Designing a minibinder against a hemerythrin-like protein

The target is a hemerythrin-like domain-containing protein from Sporocytophaga.

Target sequence: MDFLKNEHHVIFELCYRIRVGLYQKVQTKRIKIYADLFYHEYLKPHFELEEQYIFSVFEKDNLLVKRAVSEHRKLKRLFENGDNIEGSLSLIEEVLEKHLRFEEHVLFTSLMEKTESKKILFIMPELNETLIEWPDKFWVN

Starting binder: MKEAAEKLVKAASNGEDSKKPASELYEAALKLMNSDPEKALKILEEVILKLYQAVVDYSGSDNSKVSREQVEELVILLRAVRKIDKKIKAAQ

Computed backbone of the complex, before any changes:
């Protein structure tokens, strides 16, 4: 469980960096390039591992899992939207933060009540690689 | 490796297809990292900054659009940086 919370901490940093970039009126394409890299290199693999290992512990048609998958798909569409980049970035940081809080406070609490949770968490691959230091630190003053 | 780096920066700066030069640089970096990882890392870091700036500048006046191919090229080079950085840190 601790490694999933650590991965979520890394993802919360994305939310923060997008928010700061938007608030400080950083050039939108600078924020977007970083967000897209983060999505493909870290966030998308994180979602895929959750769907493969975590969500499979729950019964078929579980409502918490349905919500989590729906939110993963909504975020995918927001990242892939090329027509309103600034609007999509604003929604991404809000939706992603709420999604992570839902997982940690609701979904993972329910997961830890499942008998199989310890076994699944033991075998689940960790995202050991972090993003390399990003050269354009637009979130730093 | 320096030759591949110069070709990539030139292609990116001219708005030309940079996919092949990026792949060539990636392979050259992986070969150099076995003998001189600090030199490979320095070259990659310099190229990544120039490539990033060229990508930002070339996207034209539409600040809201970024091509997926441009992001993928940056990802390839950043992955090479990560591998080389790990090798340097492991060697102490």
């Amino acid at each position: 469980m601790d490694f999933l919370k650590n991965e979520h901490h890394v993802i919360f940093e994305l939310c923060y960096r997008i928010r700061v970039g938007l608030y400080q009126k950083v050039q939108t394409k600078r924020i977007k390039i970083y967000a897209d890299l983060f999505y493909h290199e870290y966030l998308k693999p994180h979602f895929e591992l959750e769907e493969q290992y975590i969500f499979s512990v729950f019964e078929k048609d579980n409502l918490l899992v349905k919500r989590a998958v729906s939110e993963h798909r909504k975020l995918k569409r927001l990242f892939e939207n090329g027509d309103n980049i600034e609007g999509s970035l604003s929604l991404i940081e809000e939706v992603l933060e709420k999604h992570l809080r839902f997982e940690e406070h609701v979904l993972f609490t329910s997961l830890m009540e499942k008998t199989e949770s310890k076994k699944i968490l033991f075998i689940m691959p960790e995202l050991n690689e972090t993003l390399i230091e990003w050269p354009d630190k637009f979130w730093v003053n | 490796m320096k030759e591949a780096a110069e070709k990539l920066v030139k292609a990116a700066s001219n708005g030309e297809d940079s996919k092949k030069p990026a792949s060539e640089l990636y392979e050259a970096a992986l070969k150099l990292m076995n003998s001189d990882p600090e030199k490979a890392l320095k070259i990659l870091e310099e190229v990544i900054l120039k490539l990033y700036q060229a990508v930002v500048d070339y996207s034209g006046s539409d600040n809201s659009k970024v091509s997926r191919e441009q992001v993928e090229e940056l990802v390839i080079l950043l992955r090479a940086v990560r591998k080389i950085d790990k090798k340097i840190k492991a060697a102490q």

All structures and binding effects here are computed, and only experiments could confirm them.

1. The starting binder is our template, the design to beat. Its Arg82, in helix 4, lies against the target's Glu129, Thr130 and Ile132 and hydrogen-bonds to the Thr130 backbone. Does Arg82Phe gain or lose predicted affinity? It loses affinity. No reliable binding pose emerges, perhaps because a ring cannot replace that hydrogen bond.

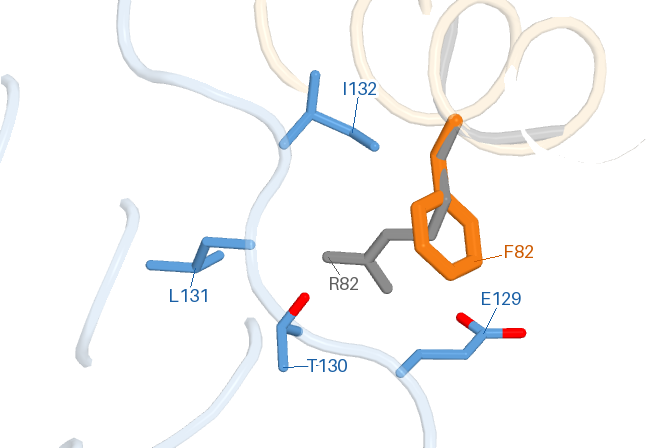
Arg82Phe overlaid on the template's pose near the target's Glu129, Thr130 and Ile132, with the old side chain gray, the new one orange and target residues blue. Each close-up shows one of several predicted models, with close polar atoms joined by dashes; the text goes by what most predictions agree on, which may be fewer bonds.

2. The binder's loop residue Ser64 grazes the target's Ile85, and its Leu74, in helix 4, grazes the target's Ile33. How do Ser64Val and Leu74Asn together affect predicted recognition? Recognition suffers. The binder's placement becomes uncertain. A polar asparagine may sit poorly near isoleucine, but either substitution could be responsible.

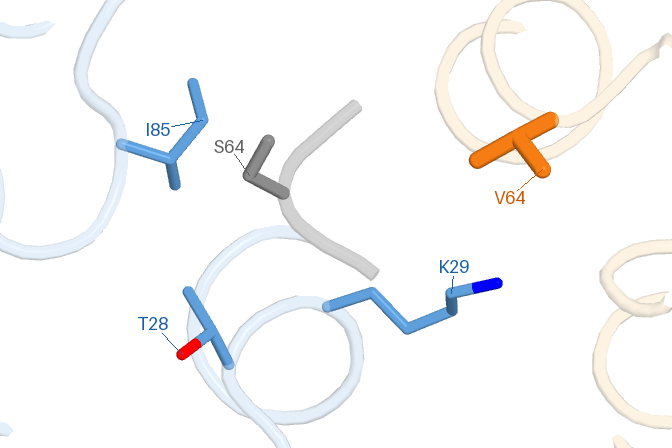
Ser64Val overlaid on the template's pose, with the target's Thr28, Lys29 and Ile85.

3. In binder helix 3, Tyr52 rests on the target's Ile33, Trp134 and Asp136, hydrogen-bonding to the aspartate. Does Tyr52Ala weaken or strengthen the modelled grip? It weakens it. No convincing pose remains, probably because a methyl group supplies neither the ring's broad surface nor its hydroxyl.

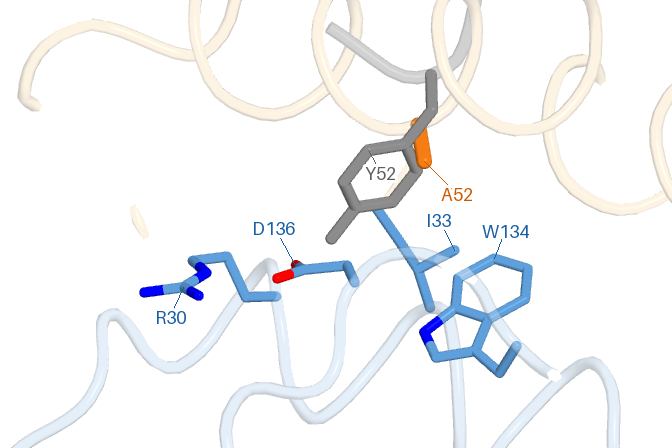
Tyr52Ala with the target's Arg30, Ile33, Trp134 and Asp136.

4. In binder helix 4, Val75 meets the target's Leu37 and Glu41, while Val81 meets its Ile132. Weaker or stronger in the prediction: the binder with Val75Ala and Val81Arg? Stronger, and it becomes the template. Ala75 retains only the Glu41 contact and Arg81 just brushes Ile132. These thinner contacts do not explain the gain, and neither substitution can claim it alone.

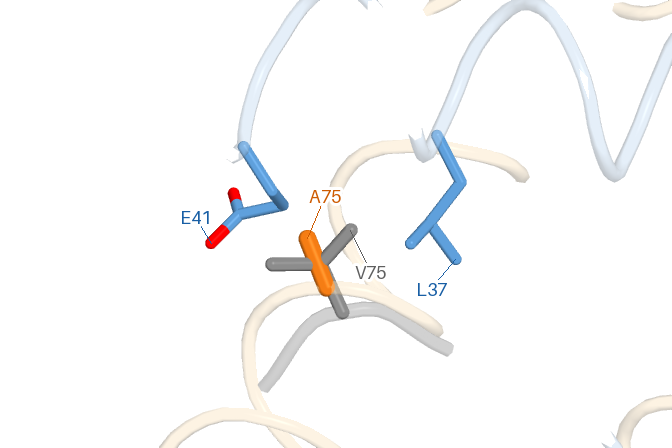
Val75Ala with the target's Leu37 and Glu41.

5. Further along binder helix 4, Asp85 has no lasting contact with the target. Does Asp85Phe gain or lose computed affinity? Neither; affinity is about the same, and the template stays. The ring also finds no steady partner, which suggests that this position lies outside the interface.

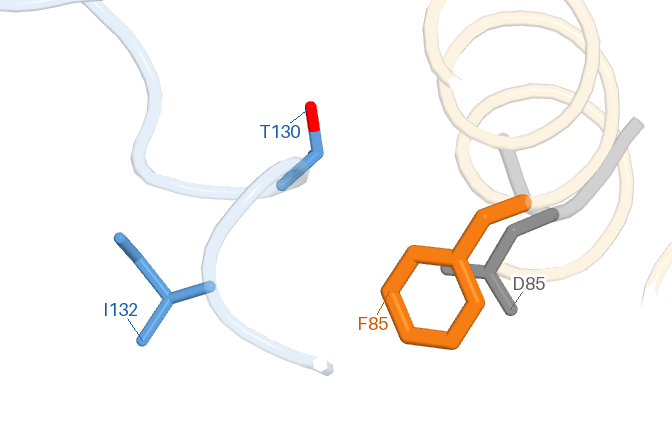
Asp85Phe with the target's Thr130 and Ile132.

6. The binder's Arg68, early in helix 4, likewise makes no steady target contact. What does Arg68Asn do to predicted recognition? Recognition looks essentially unchanged, so we keep arginine. Asn68 skims the target's His40, apparently too lightly to matter.

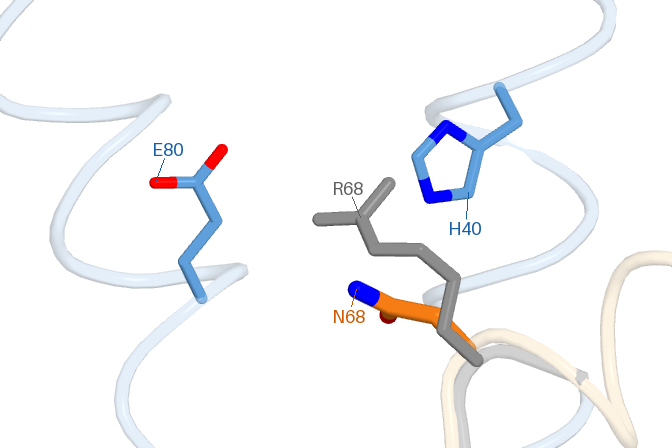
Arg68Asn with the target's His40 and Glu80.

7. In the present template, the binder's Arg82 hydrogen-bonds to the target's Thr130. Does Arg82Phe weaken or strengthen the predicted grip here? It strengthens it, and is carried forward. Phe82 lies along the target's Asn128, Glu129 and Thr130, while the binder's Arg81 now bonds to the Thr130 backbone. Plausibly Arg81, absent in step 1, takes over the polar role and frees position 82 for packing. The same substitution can fare differently among different neighbours.

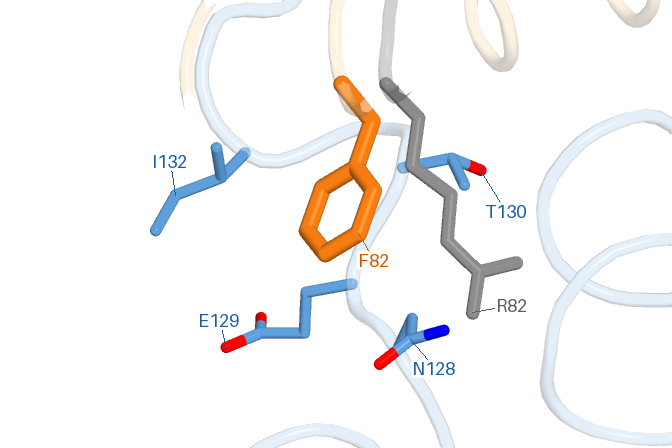
Arg82Phe with the target's Asn128, Glu129, Thr130 and Ile132.

8. Gln70, in binder helix 4, has no persistent partner on the target. Is the binder with Gln70Asn expected to bind more weakly or more strongly? Neither, and the template stands. The shorter amide also stays clear of the target. The binder's Arg81 loses its hydrogen bonds to the target's Thr130 and Glu133 backbone at no evident cost, so those bonds may be dispensable.

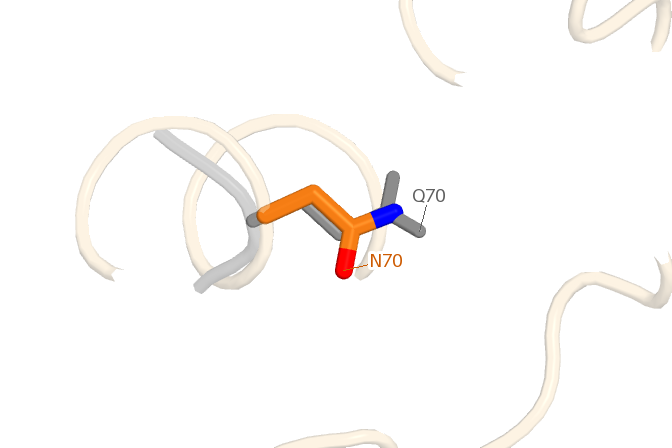
Gln70Asn, with no target residue near enough to draw.

9. The binder's Tyr52 still spans the target's Ile33, Trp134 and Asp136, with its hydrogen bond to the last. Does Tyr52Ser gain or lose predicted affinity? It loses affinity. Ser52 touches only Trp134. Serine has a hydroxyl too, but seems too short to deliver it to Asp136 or to cover Ile33.

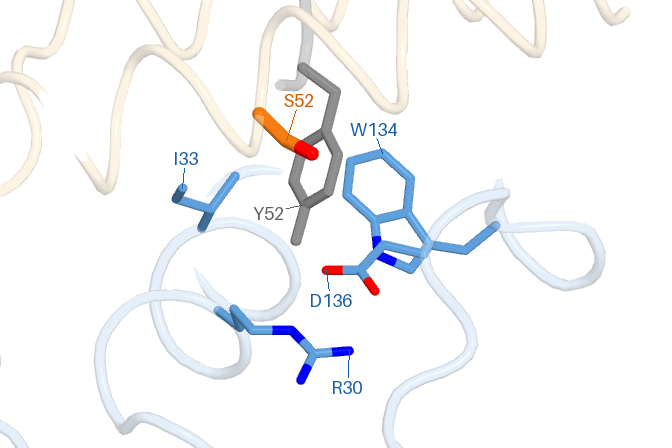
Tyr52Ser with the target's Arg30, Ile33, Trp134 and Asp136.

10. The binder's Leu74 now leans on the target's Leu37. How does Leu74Val affect modelled recognition? Recognition suffers. Val74 meets the target's Trp134 instead, and the binder's Val55 parts from the target's Ile33. Valine is also nonpolar, so the likely trouble is its shorter reach or its poorer fit in a helix.

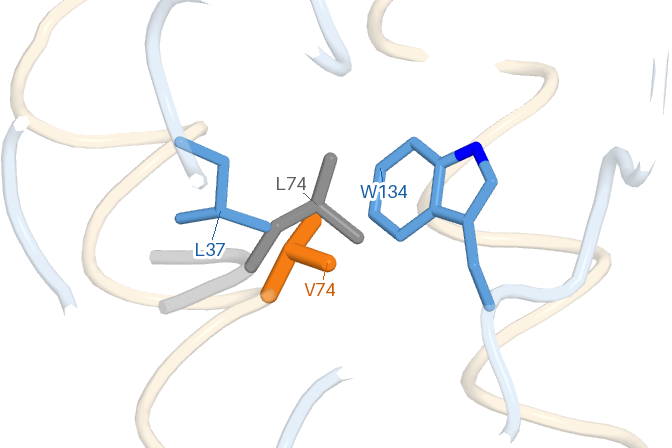
Leu74Val with the target's Leu37 and Trp134.

11. The binder's Arg79, in helix 4, forms a salt bridge with the target's Glu41. Its Arg81 lies against the target's Glu133 and hydrogen-bonds to the backbone there and at Thr130. Do Arg79Lys and Arg81Ala weaken or strengthen the computed grip? They weaken it. Lys79 preserves the bridge, whereas Ala81 only grazes the target's Ile132. Suspicion falls on position 81, though the pair cannot prove it.

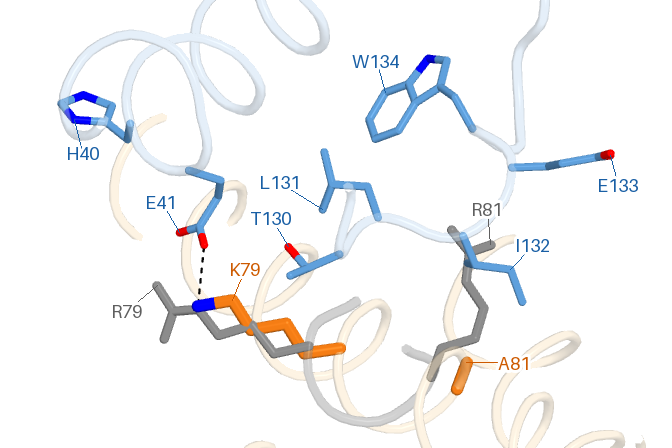
Arg79Lys and Arg81Ala with the target's His40, Glu41 and Thr130 to Trp134.

12. Leu32, in binder helix 2, makes no stable target contact, while the binder's Arg81 holds the target's Thr130 and Glu133. Weaker or stronger, as predicted: the binder with Leu32Glu and Arg81Ala? Much weaker. Neither new residue keeps a steady contact. Losing the arginine probably hurts, and a charge in place of Leu32 may also unsettle the binder's fold.

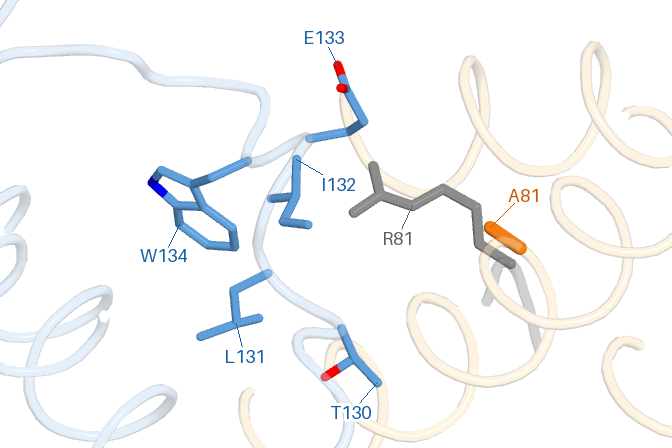
Arg81Ala with the target's Thr130 to Trp134.

13. Consider the binder's Arg81 alone, with the same hold on the target's Thr130 and Glu133. Does Arg81Met gain or lose predicted affinity? It loses a great deal, leaving no dependable pose. Methionine is long and flexible but uncharged, so arginine's positive, hydrogen-bonding tip seems to matter beside this acidic loop.

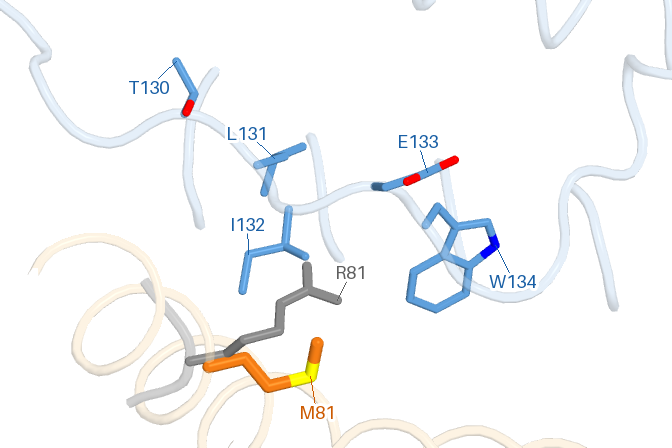
Arg81Met with the target's Thr130 to Trp134.

14. Val55, in binder helix 3, sits against the target's Ile33. What is the effect of Val55Ile on computed recognition? Recognition is much the same, and valine stays. Ile55 trades that packing for a backbone hydrogen bond to the target's Lys29. Either branched side chain appears acceptable.

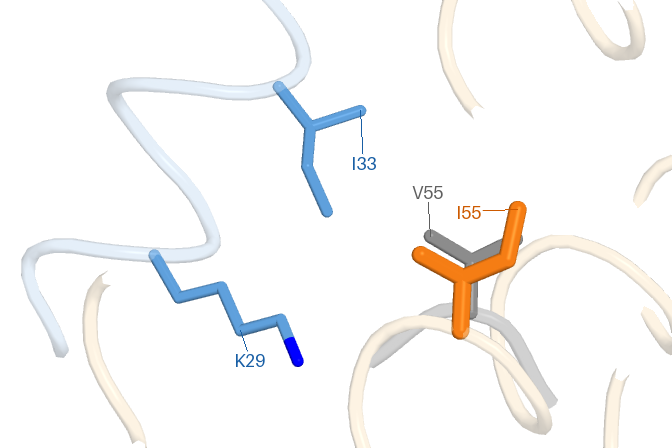
Val55Ile with the target's Lys29 and Ile33.

15. The binder's Arg81 engages the target's Thr130 and Glu133, and its Phe82 covers the target's Asn128 to Thr130. Do Arg81Trp and Phe82Tyr weaken or strengthen the predicted grip? They weaken it sharply. No trustworthy pose is found. Given step 13, removing the arginine could suffice, so we cannot judge the tyrosine separately.

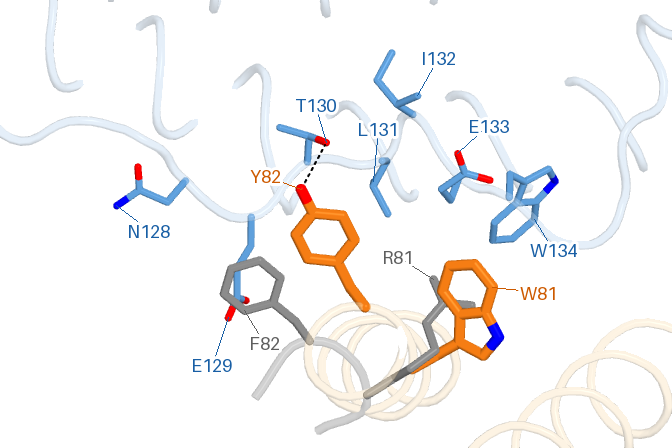
Arg81Trp and Phe82Tyr with the target's Asn128 to Trp134.

16. Leu25, in binder helix 2, has no regular contact with the target. Is modelled binding weaker or stronger with Leu25Val? Stronger, giving a new template. Val25 makes no steady contact either, but the binder's Val71 gains one with the target's Asp36. A shift in the binder's own packing is possible, though the contacts do not establish the cause.

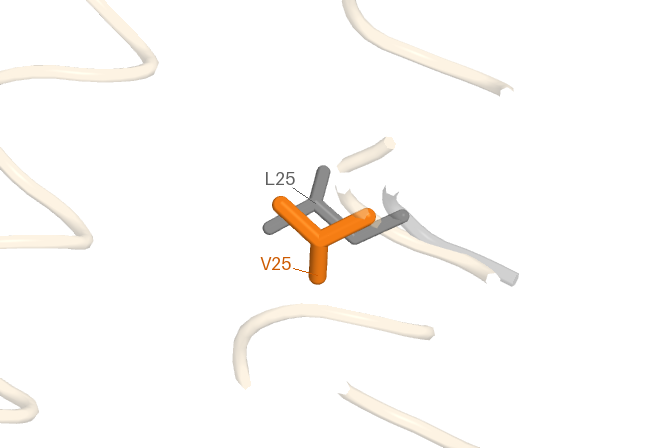
Leu25Val, with no target residue near enough to draw.

17. The binder's Tyr52 continues to cover the target's Ile33 and Trp134 and to bond with its Asp136. Does Tyr52Thr gain or lose predicted affinity? It loses affinity. Thr52 touches Ile33 and Asp136, but the Trp134 contact and the hydrogen bond are gone. As with alanine and serine, a small side chain seems unable to do all of tyrosine's jobs.

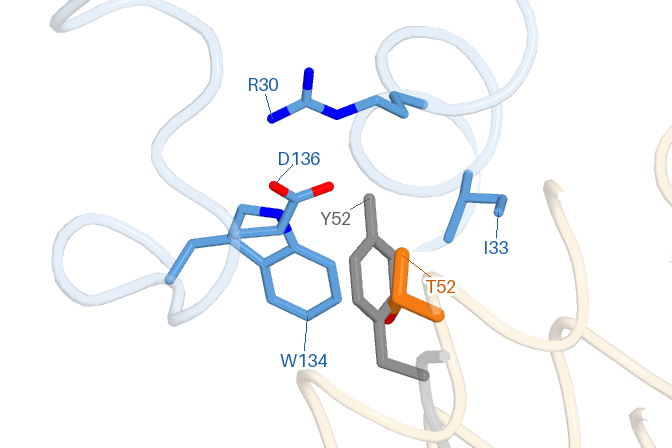
Tyr52Thr with the target's Arg30, Ile33, Trp134 and Asp136.

18. Val71, in binder helix 4, contacts the target's Asp36 and Leu37. How does Val71Leu affect predicted recognition? Recognition improves, and leucine is kept. Leu71 holds both contacts and reaches the target's Ile33, while the binder's Arg68 settles against the target's His40. Fuller nonpolar packing probably outweighs a new, unfavorable approach of the binder's Glu72 to the target's Glu41.

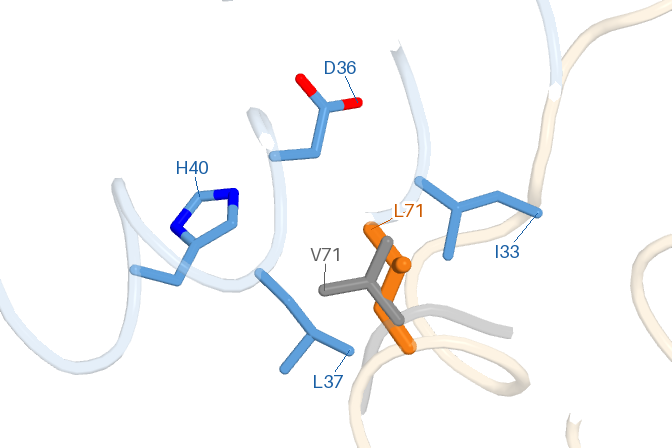
Val71Leu with the target's Ile33, Asp36, Leu37 and His40.

The best design overall carries Leu25Val, Val71Leu, Val75Ala, Val81Arg and Arg82Phe. It is predicted to bind far better than the start, with a confidently modelled interface.

Final binder: MKEAAEKLVKAASNGEDSKKPASEVYEAALKLMNSDPEKALKILEEVILKLYQAVVDYSGSDNSKVSREQLEELAILLRARFKIDKKIKAAQ

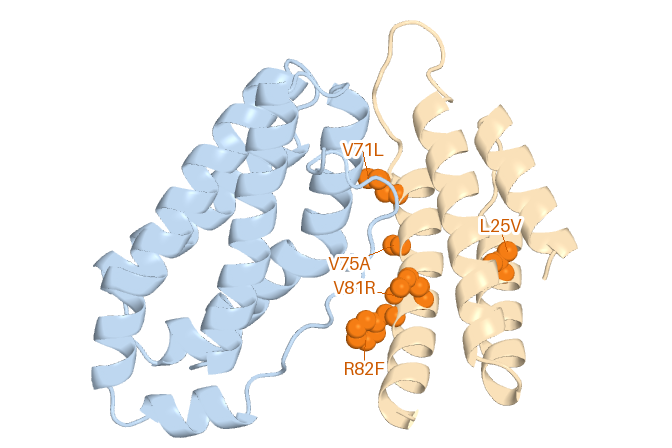
The final complex, with the target pale blue, the binder pale orange and side chains that differ from the start as orange spheres.

So what does this target want? The predictions favor covering its Ile33, Leu37 and Trp134 with sizeable side chains: tyrosine at binder position 52, which also hydrogen-bonds to the target's Asp136, and leucine at binder positions 71 and 74. Along the target's loop from Asn128 to Glu133, they favor arginine at binder position 81 and phenylalanine at 82, the ring helping only once Ala75 and Arg81 are present.

Around this core, the modelled binder pairs Arg79 with the target's Glu41 and offers backbone hydrogen bonds from residues 55, 56 and 58 to the target's Lys29. Binder positions 68, 70 and 85 tolerate the substitutions tried, and valine at 25 appears to help indirectly. The predictions argue against small residues at binder position 52, shortening Leu74, and replacing Arg81 with an uncharged side chain once Phe82 is in place.